The target is PTS sugar transporter subunit IIA from Shewanella.

Target sequence: MIIEFSQGKLVVTPFEIQCRLNVSKVVLTAMVDDIKCIAERLLIIADAGAVRWSIQLDNNQQFYETIEVLGIAPE

Starting antibody Fv, numbered sequentially along each chain: VH: QVQLKQSGPGLVQPGGSLSITCTVSGFSSAETYDHWVRQSPGKGLEWLGVIDDNGSVNYNTPFTSRLSINKDNSKSQVFFKMNSLQSNDTAIYYCARKILGSSHSGIYWGQGTLVTVSA VL: DIQMTQSPVILSVSPGERVSFSCRASQSVPHRLHWYQQRTNGSPRLLIKYGSILESGIPSRFSGSGSGTDFTLSINSVESEDIADYYCQQGNINFATFGAGTKLELK

Structure prediction before any mutation:
Amino acid sequence: MIIEFSQGKLVVTPFEIQCRLNVSKVVLTAMVDDIKCIAERLLIIADAGAVRWSIQLDNNQQFYETIEVLGIAPE
Amino acid sequence: QVQLKQSGPGLVQPGGSLSITCTVSGFSSAETYDHWVRQSPGKGLEWLGVIDDNGSVNYNTPFTSRLSINKDNSKSQVFFKMNSLQSNDTAIYYCARKILGSSHSGIYWGQGTLVTVSA
Amino acid sequence: DIQMTQSPVILSVSPGERVSFSCRASQSVPHRLHWYQQRTNGSPRLLIKYGSILESGIPSRFSGSGSGTDFTLSINSVESEDIADYYCQQGNINFATFGAGTKLELK
């Protein structure tokens, strides 16, 4: 699944997320097991040890579609 | 504008087979999930199964032995087949497309197909 | 398998009254709960998605609340056009389970 949002694109599968940022051209990647999702703030948080990143989505629809494909419950 | 059109109504003999074609227009490139749902008199909506973009299916447990869902993406068509119909399979059958990750995200329903199984 | 229980079976109300529809899941479905309206001879119509998000084009008198196992659809002032059957549905992209429905009728 590809979601376009204000900061770039999300590429979402049941196994991983890839975030491609428009301005910086940074590509962030995380496996589903390293992901937490915070509904109150629309946050996707990835923590694989050496690298931790978070991204805020624009709206509830983007957030809930993302976590639906990842198959994880929000916190 | 996304539209789903189902093939017309059916009259089926007990033990016979049902085939419904759902044709989708007004949409082409996103992640889609094509569900089938039926509704009988006095019953609510009953989910039958789904087919995804890759052709992978998931069927509701009571129907696994007699249900087949297929698709042809080049024709924008989804095919529903159910075998061994009995009188309690009389219902309105719906196709519904769930679209994710696009400006067309949402769920879109066909008009329904009345299927009557008569003794 | 997750079972969805809707109550009551029938709601009878006067125009302008507030009404609430109950849906209970047999296990937690935190955000994957949706509400549908179906008028006589119509296809199902999505009203509320992901528990509380109003679908585009749906009047603001409709709202959804709840989480986990207990969910509520509310109409804050019933209009005659709201006479329909109402269904809750849980599911992900590969599965769906519907409640048995609640019929809304006018007194």

All structures and binding changes described here are computational predictions, not laboratory measurements.

The first candidate changes S to R at heavy position 102, H to G at light position 31 and R to I at light position 32. Predicted affinity increases greatly. In CDR-L1, light H31 packs against target Y64, I67 and P74, whereas glycine only grazes Y64. Light I32, however, packs against target E68, where arginine has no steady contact. Heavy position 102, in CDR-H3, stays unengaged, while heavy S105 gains a hydrogen bond to target Q61. The binder may sit better against the target helix, though no single substitution can take the credit. This candidate becomes the incumbent.

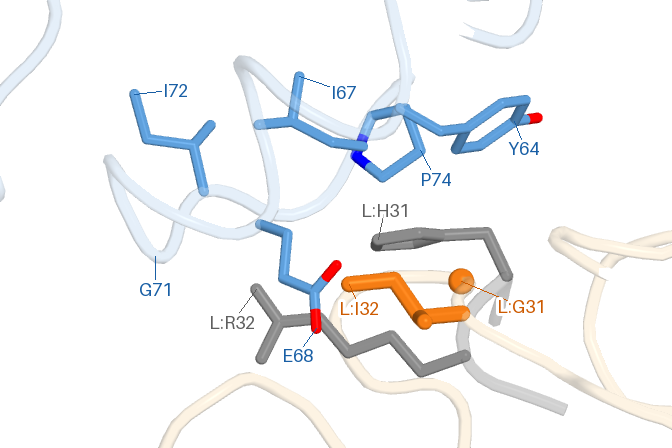
H to G at light 31 and R to I at light 32, with old side chains gray, new ones orange, and target residues including Y64, I67, E68 and P74 blue. In every panel, a dashed line is a polar contact in that particular model; some don't hold up in repeat predictions, and the text doesn't count them.

Three CDR-H3 substitutions come together: L to F at heavy position 100, G to F at 106 and I to A at 107. Predicted binding is sharply reduced. Of the original residues, only heavy L100 has steady contacts, with target M1 and E65. The candidate cannot be placed reliably, so the cause is unclear, and the incumbent stays.

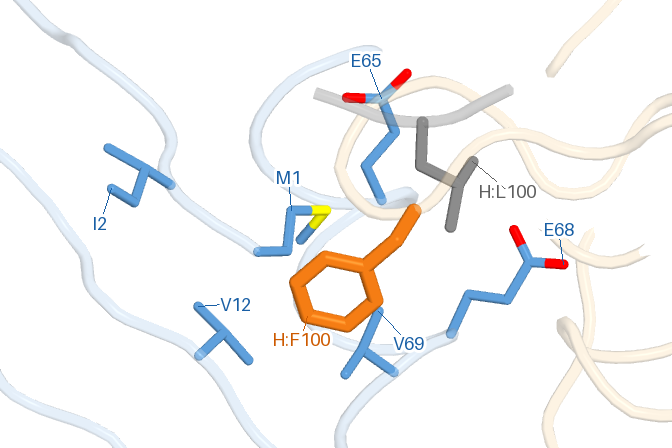
L to F at heavy 100, overlaid on the incumbent's pose near target M1, E65, E68 and V69.

Changing G to T at light position 51 is predicted to strengthen binding. Neither residue at this CDR-L2 site makes steady contact with the target, so contacts do not explain the gain. Threonine might restrain the loop carrying light Y50 and I53. The substitution joins the incumbent.

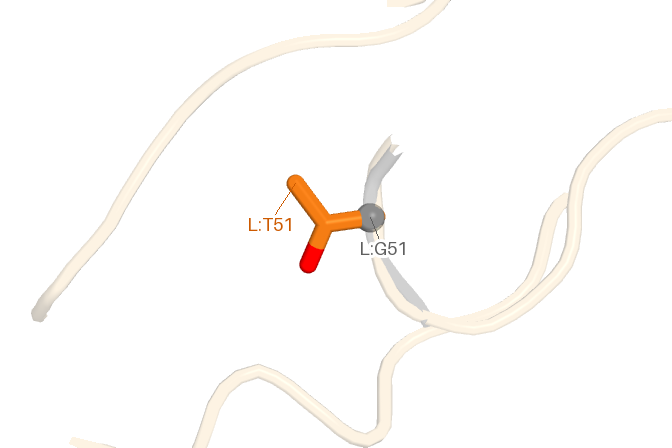
G to T at light 51, with no target residue close enough to draw.

With L to F at heavy position 100, S to D at light position 52 and G to S at light position 91, predicted affinity decreases steeply. The phenylalanine extends its packing to target E68 and V69, light D52 hydrogen-bonds to target N60, and light S91 brushes target E68. Yet the backbone hydrogen bond between light I93 and target E68 disappears, a loss that may outweigh the added contacts. Nothing is carried forward.

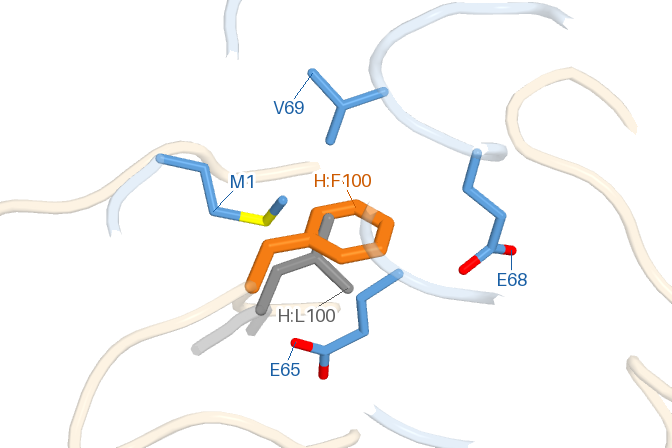
L to F at heavy 100, beside target M1, E65, E68 and V69.

Another candidate combines E to G at heavy position 31, L to F at 100 and H to Y at 104. Predicted binding is reduced, and the incumbent holds. Glycine gives up the CDR-H1 packing against target M1, and heavy position 104 remains unengaged. Heavy F100 again reaches target E68 and V69, and light I93 again loses its backbone hydrogen bond.

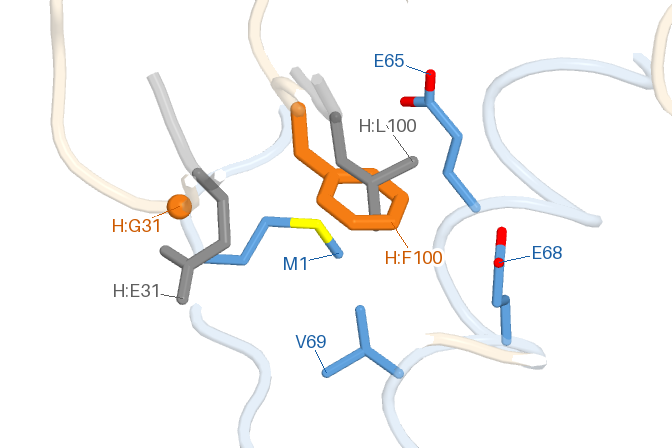
L to F at heavy 100 and E to G at heavy 31, with target M1, E65, E68 and V69.

Substituting I to Y at heavy position 99 is predicted to weaken binding greatly. Neither side chain steadily touches the target, but the backbone hydrogen bond from heavy G101 to target E65 is lost, and new bonds from heavy E31 and S105 do not compensate. The larger ring may distort CDR-H3, and isoleucine stays.

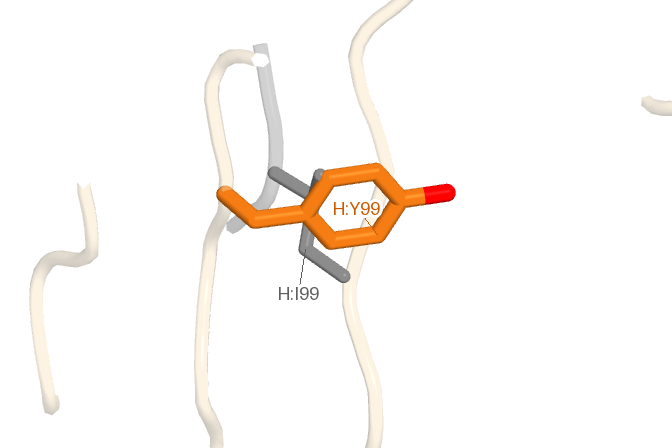
I to Y at heavy 99, with no target residue within drawing distance.

Next come L to F at heavy position 100, G to S at light position 91 and F to T at light position 95. Predicted affinity decreases markedly, and all are dropped. In CDR-L3, light S91 grazes target E68, while light position 95 has no steady contact before or after. Heavy F100 once more adds packing as light I93 loses its bond to target E68. The recurrence suggests that the ring disturbs the arrangement there, although it always comes with other substitutions.

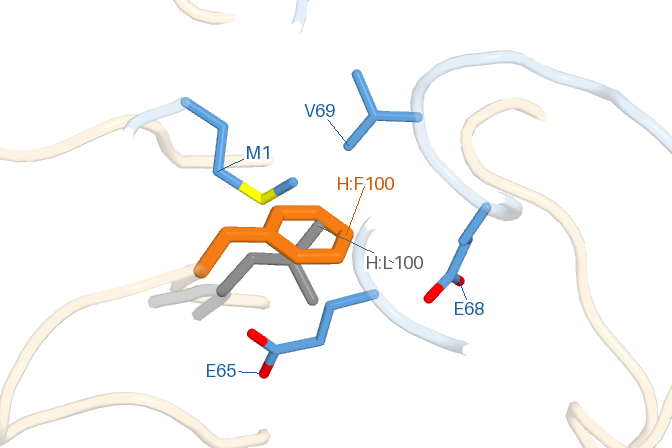
L to F at heavy 100, shown against target M1, E65, E68 and V69.

Shortening I to V at light position 53 reduces predicted binding. The isoleucine in CDR-L2 rests against target N60 and Q61, which valine, one carbon smaller, hardly reaches. A new hydrogen bond from light S52 to target N60 apparently cannot replace that packing, and the incumbent stands.

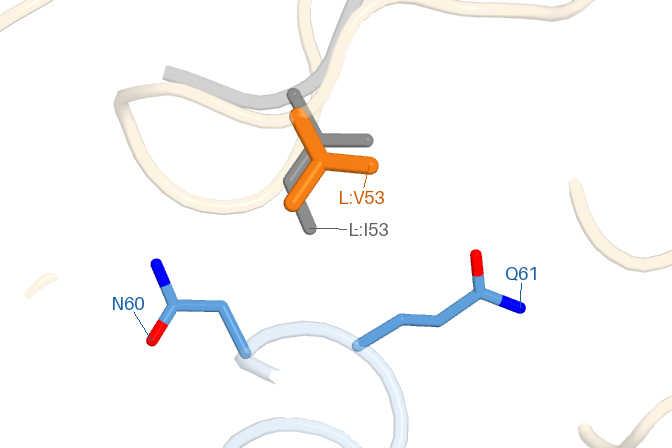
I to V at light 53, next to target N60 and Q61.

A light-chain candidate carries I to V at position 32, K to H at 49 and N to L at 92. Predicted binding is greatly reduced. In the incumbent, which is kept, light I32 and N92 both pack against target E68, and the framework residue light K49 skims target Q61. Disturbed packing is plausible, but there is no dependable model of the new complex to show it.

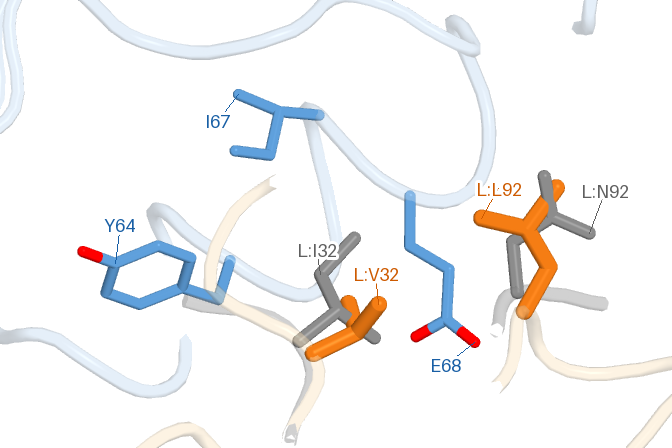
I to V at light 32 and N to L at light 92, near target Y64, I67 and E68.

Also on the light chain, Y to K at position 50, I to T at 53 and I to E at 93 are predicted to weaken binding severely. Light Y50 normally packs against target Y64 and E65 and hydrogen-bonds to E68, light I53 covers target N60 and Q61, and light I93 holds target E68. The new pose is uncertain, but losing the ring and putting an acid near target E68 could both be costly. None is kept.

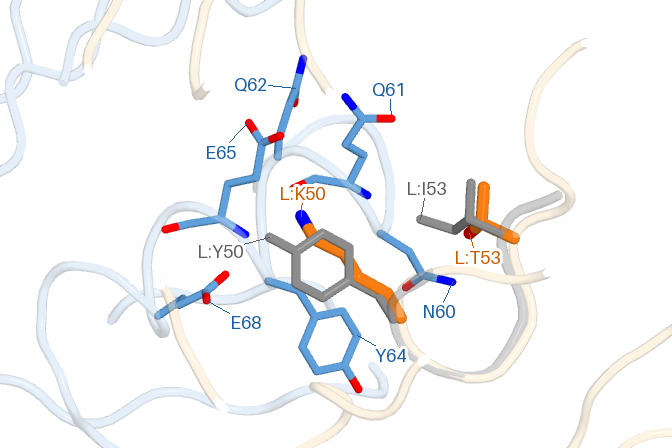
Y to K at light 50 and I to T at light 53, overlaid on the incumbent's pose near target N60, Q61, Y64, E65 and E68.

For S to N at heavy position 105, predicted affinity decreases. The serine in CDR-H3 hydrogen-bonds to target Q61, whereas asparagine makes only glancing contact with Q61 and E65. The longer amide seems to lack the geometry for that bond, and serine remains.

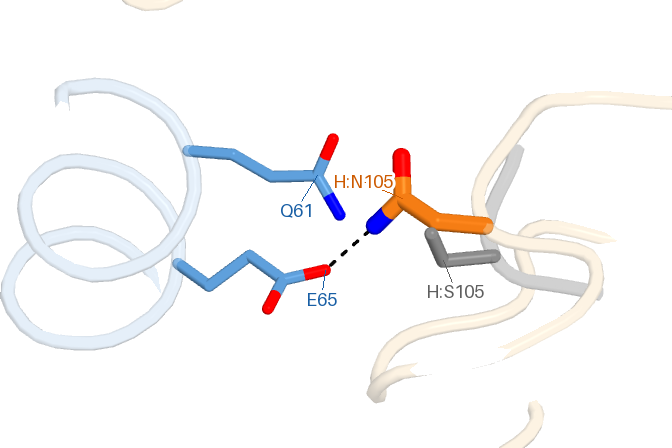
S to N at heavy 105, beside target Q61 and E65.

Combining Y to W at heavy position 33, S to G at heavy position 105 and Y to T at light position 50 sharply reduces predicted binding. Heavy Y33 has no steady target contact, but the other substitutions remove side chains that hydrogen-bond to target Q61 and E68. Without a trustworthy pose, that explanation is tentative. The incumbent is retained.

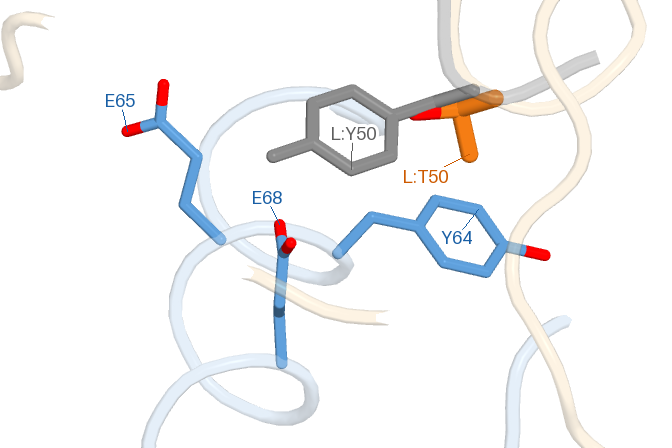
Y to T at light 50, overlaid on the incumbent's pose with target Y64, E65 and E68.

After R to L at heavy position 102, predicted binding is essentially unchanged. Neither residue engages the target steadily, which suggests that the positive charge here matters little. The incumbent keeps arginine.

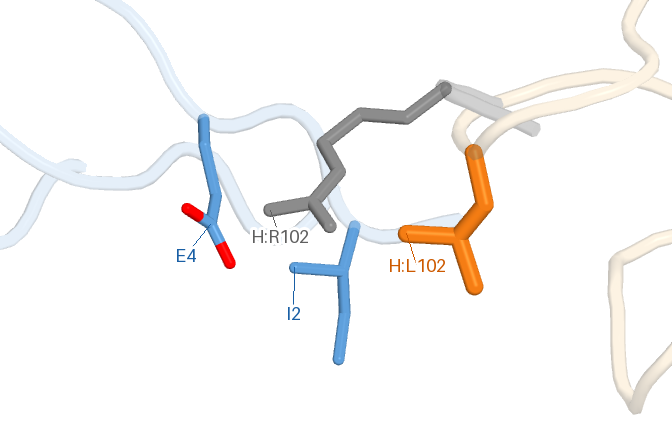
R to L at heavy 102, with target I2 and E4.

Changing K to Y at heavy position 98 brings a large decrease in predicted affinity. The lysine in CDR-H3 forms a salt bridge with target E68. Tyrosine still hydrogen-bonds to that glutamate and packs against it, but it is neutral, so the lost charge pairing is the likely cause. Lysine stays.

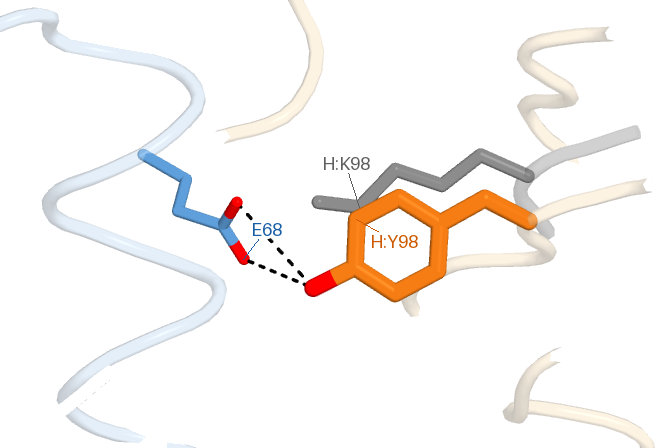
K to Y at heavy 98, beside target E68.

On its own, Y to H at light position 50 is predicted to weaken binding greatly. No reliable pose emerges. Histidine is aromatic and polar, but is probably too short to both cover target Y64 and E65 and bond to E68 as tyrosine does. It is not adopted.

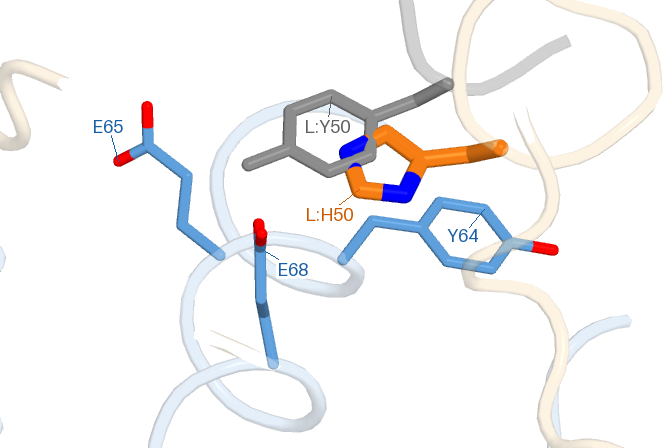
Y to H at light 50, near target Y64, E65 and E68.

With G to T at light position 31, predicted binding is strongly reduced. Both residues merely graze target Y64, so the contacts offer no explanation. Glycine, which is retained, may allow a CDR-L1 backbone shape that the branched threonine resists.

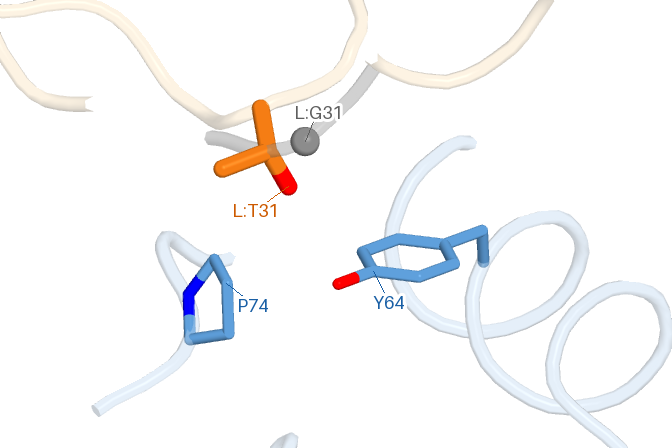
G to T at light 31, with target Y64 and P74.

A candidate joins S to T at heavy position 105 with Y to H at light position 50 and I to L at light position 93. Predicted affinity decreases steeply, and the incumbent stays. All three original residues hydrogen-bond to target Q61 or E68, and their replacements cannot be placed with confidence. The histidine could suffice, given its effect alone, so the other two cannot be judged.

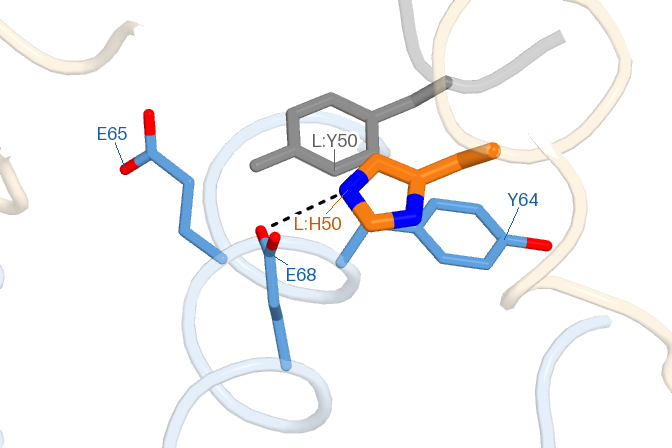
Y to H at light 50, shown among target Y64, E65 and E68.

Together, E to R at heavy position 31, Y to F at heavy position 33 and I to V at light position 32 greatly reduce predicted binding. Heavy E31 packs against target M1 and light I32 against target E68, while heavy Y33 has no steady partner. As with the other candidate containing light V32, the pose is unresolved, which casts suspicion on valine without isolating it. The candidate is set aside.

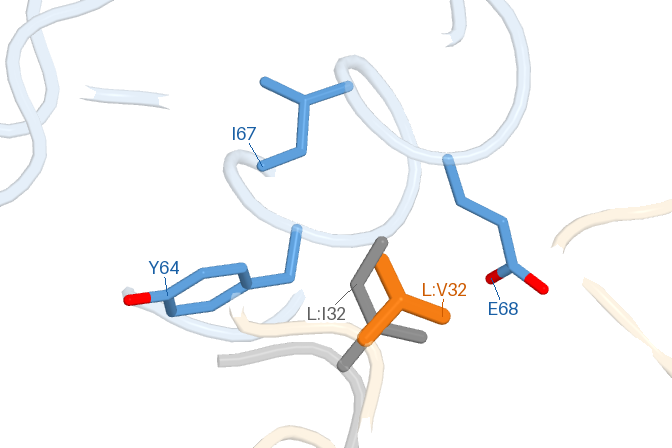
I to V at light 32, near target Y64, I67 and E68.

The best design is the incumbent carrying S to R at heavy position 102 and, on the light chain, H to G at 31, R to I at 32 and G to T at 51. Its predicted binding is greatly improved over the start, and its interface is modelled with moderate confidence.

Final design: VH: QVQLKQSGPGLVQPGGSLSITCTVSGFSSAETYDHWVRQSPGKGLEWLGVIDDNGSVNYNTPFTSRLSINKDNSKSQVFFKMNSLQSNDTAIYYCARKILGRSHSGIYWGQGTLVTVSA VL: DIQMTQSPVILSVSPGERVSFSCRASQSVPGILHWYQQRTNGSPRLLIKYTSILESGIPSRFSGSGSGTDFTLSINSVESEDIADYYCQQGNINFATFGAGTKLELK

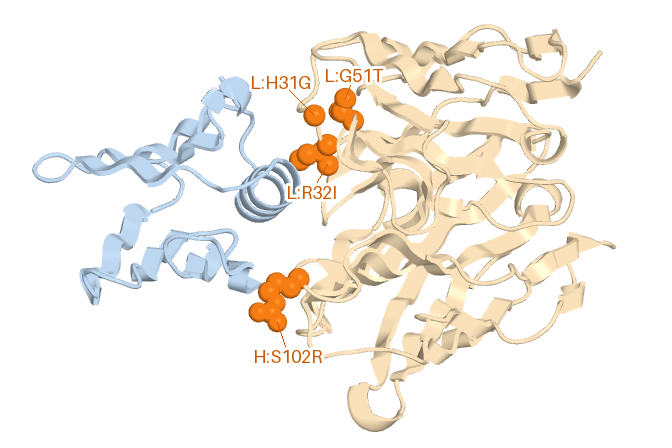
The whole final complex, with the target pale blue, the binder pale orange and side chains that differ from the start as orange spheres.

The predictions favor a binder that grips the target's helical stretch from N60 to E68, above all E68. That glutamate takes a positive charge from heavy K98, hydrogen bonds from light Y50 and the light I93 backbone, and packing from light I32, N92 and I93. Further along, the predictions favor the full tyrosine ring at light 50 against target Y64 and E65, isoleucine at light 53 against target N60 and Q61, and a small hydroxyl at heavy 105 for target Q61. Heavy E31 and L100 cover target M1, while the heavy G101 backbone bonds to target E65.

Glycine at light 31, threonine at light 51 and isoleucine at heavy 99 are preferred despite little direct contact, perhaps for loop shape, whereas heavy 102 accepts arginine or leucine. The predictions argue against removing the charge at heavy 98, shortening light 50 or 53, and placing aromatic bulk at heavy 99 or, less certainly, heavy 100. They favor preserving the salt bridge and backbone hydrogen bonds over adding contacts at their expense.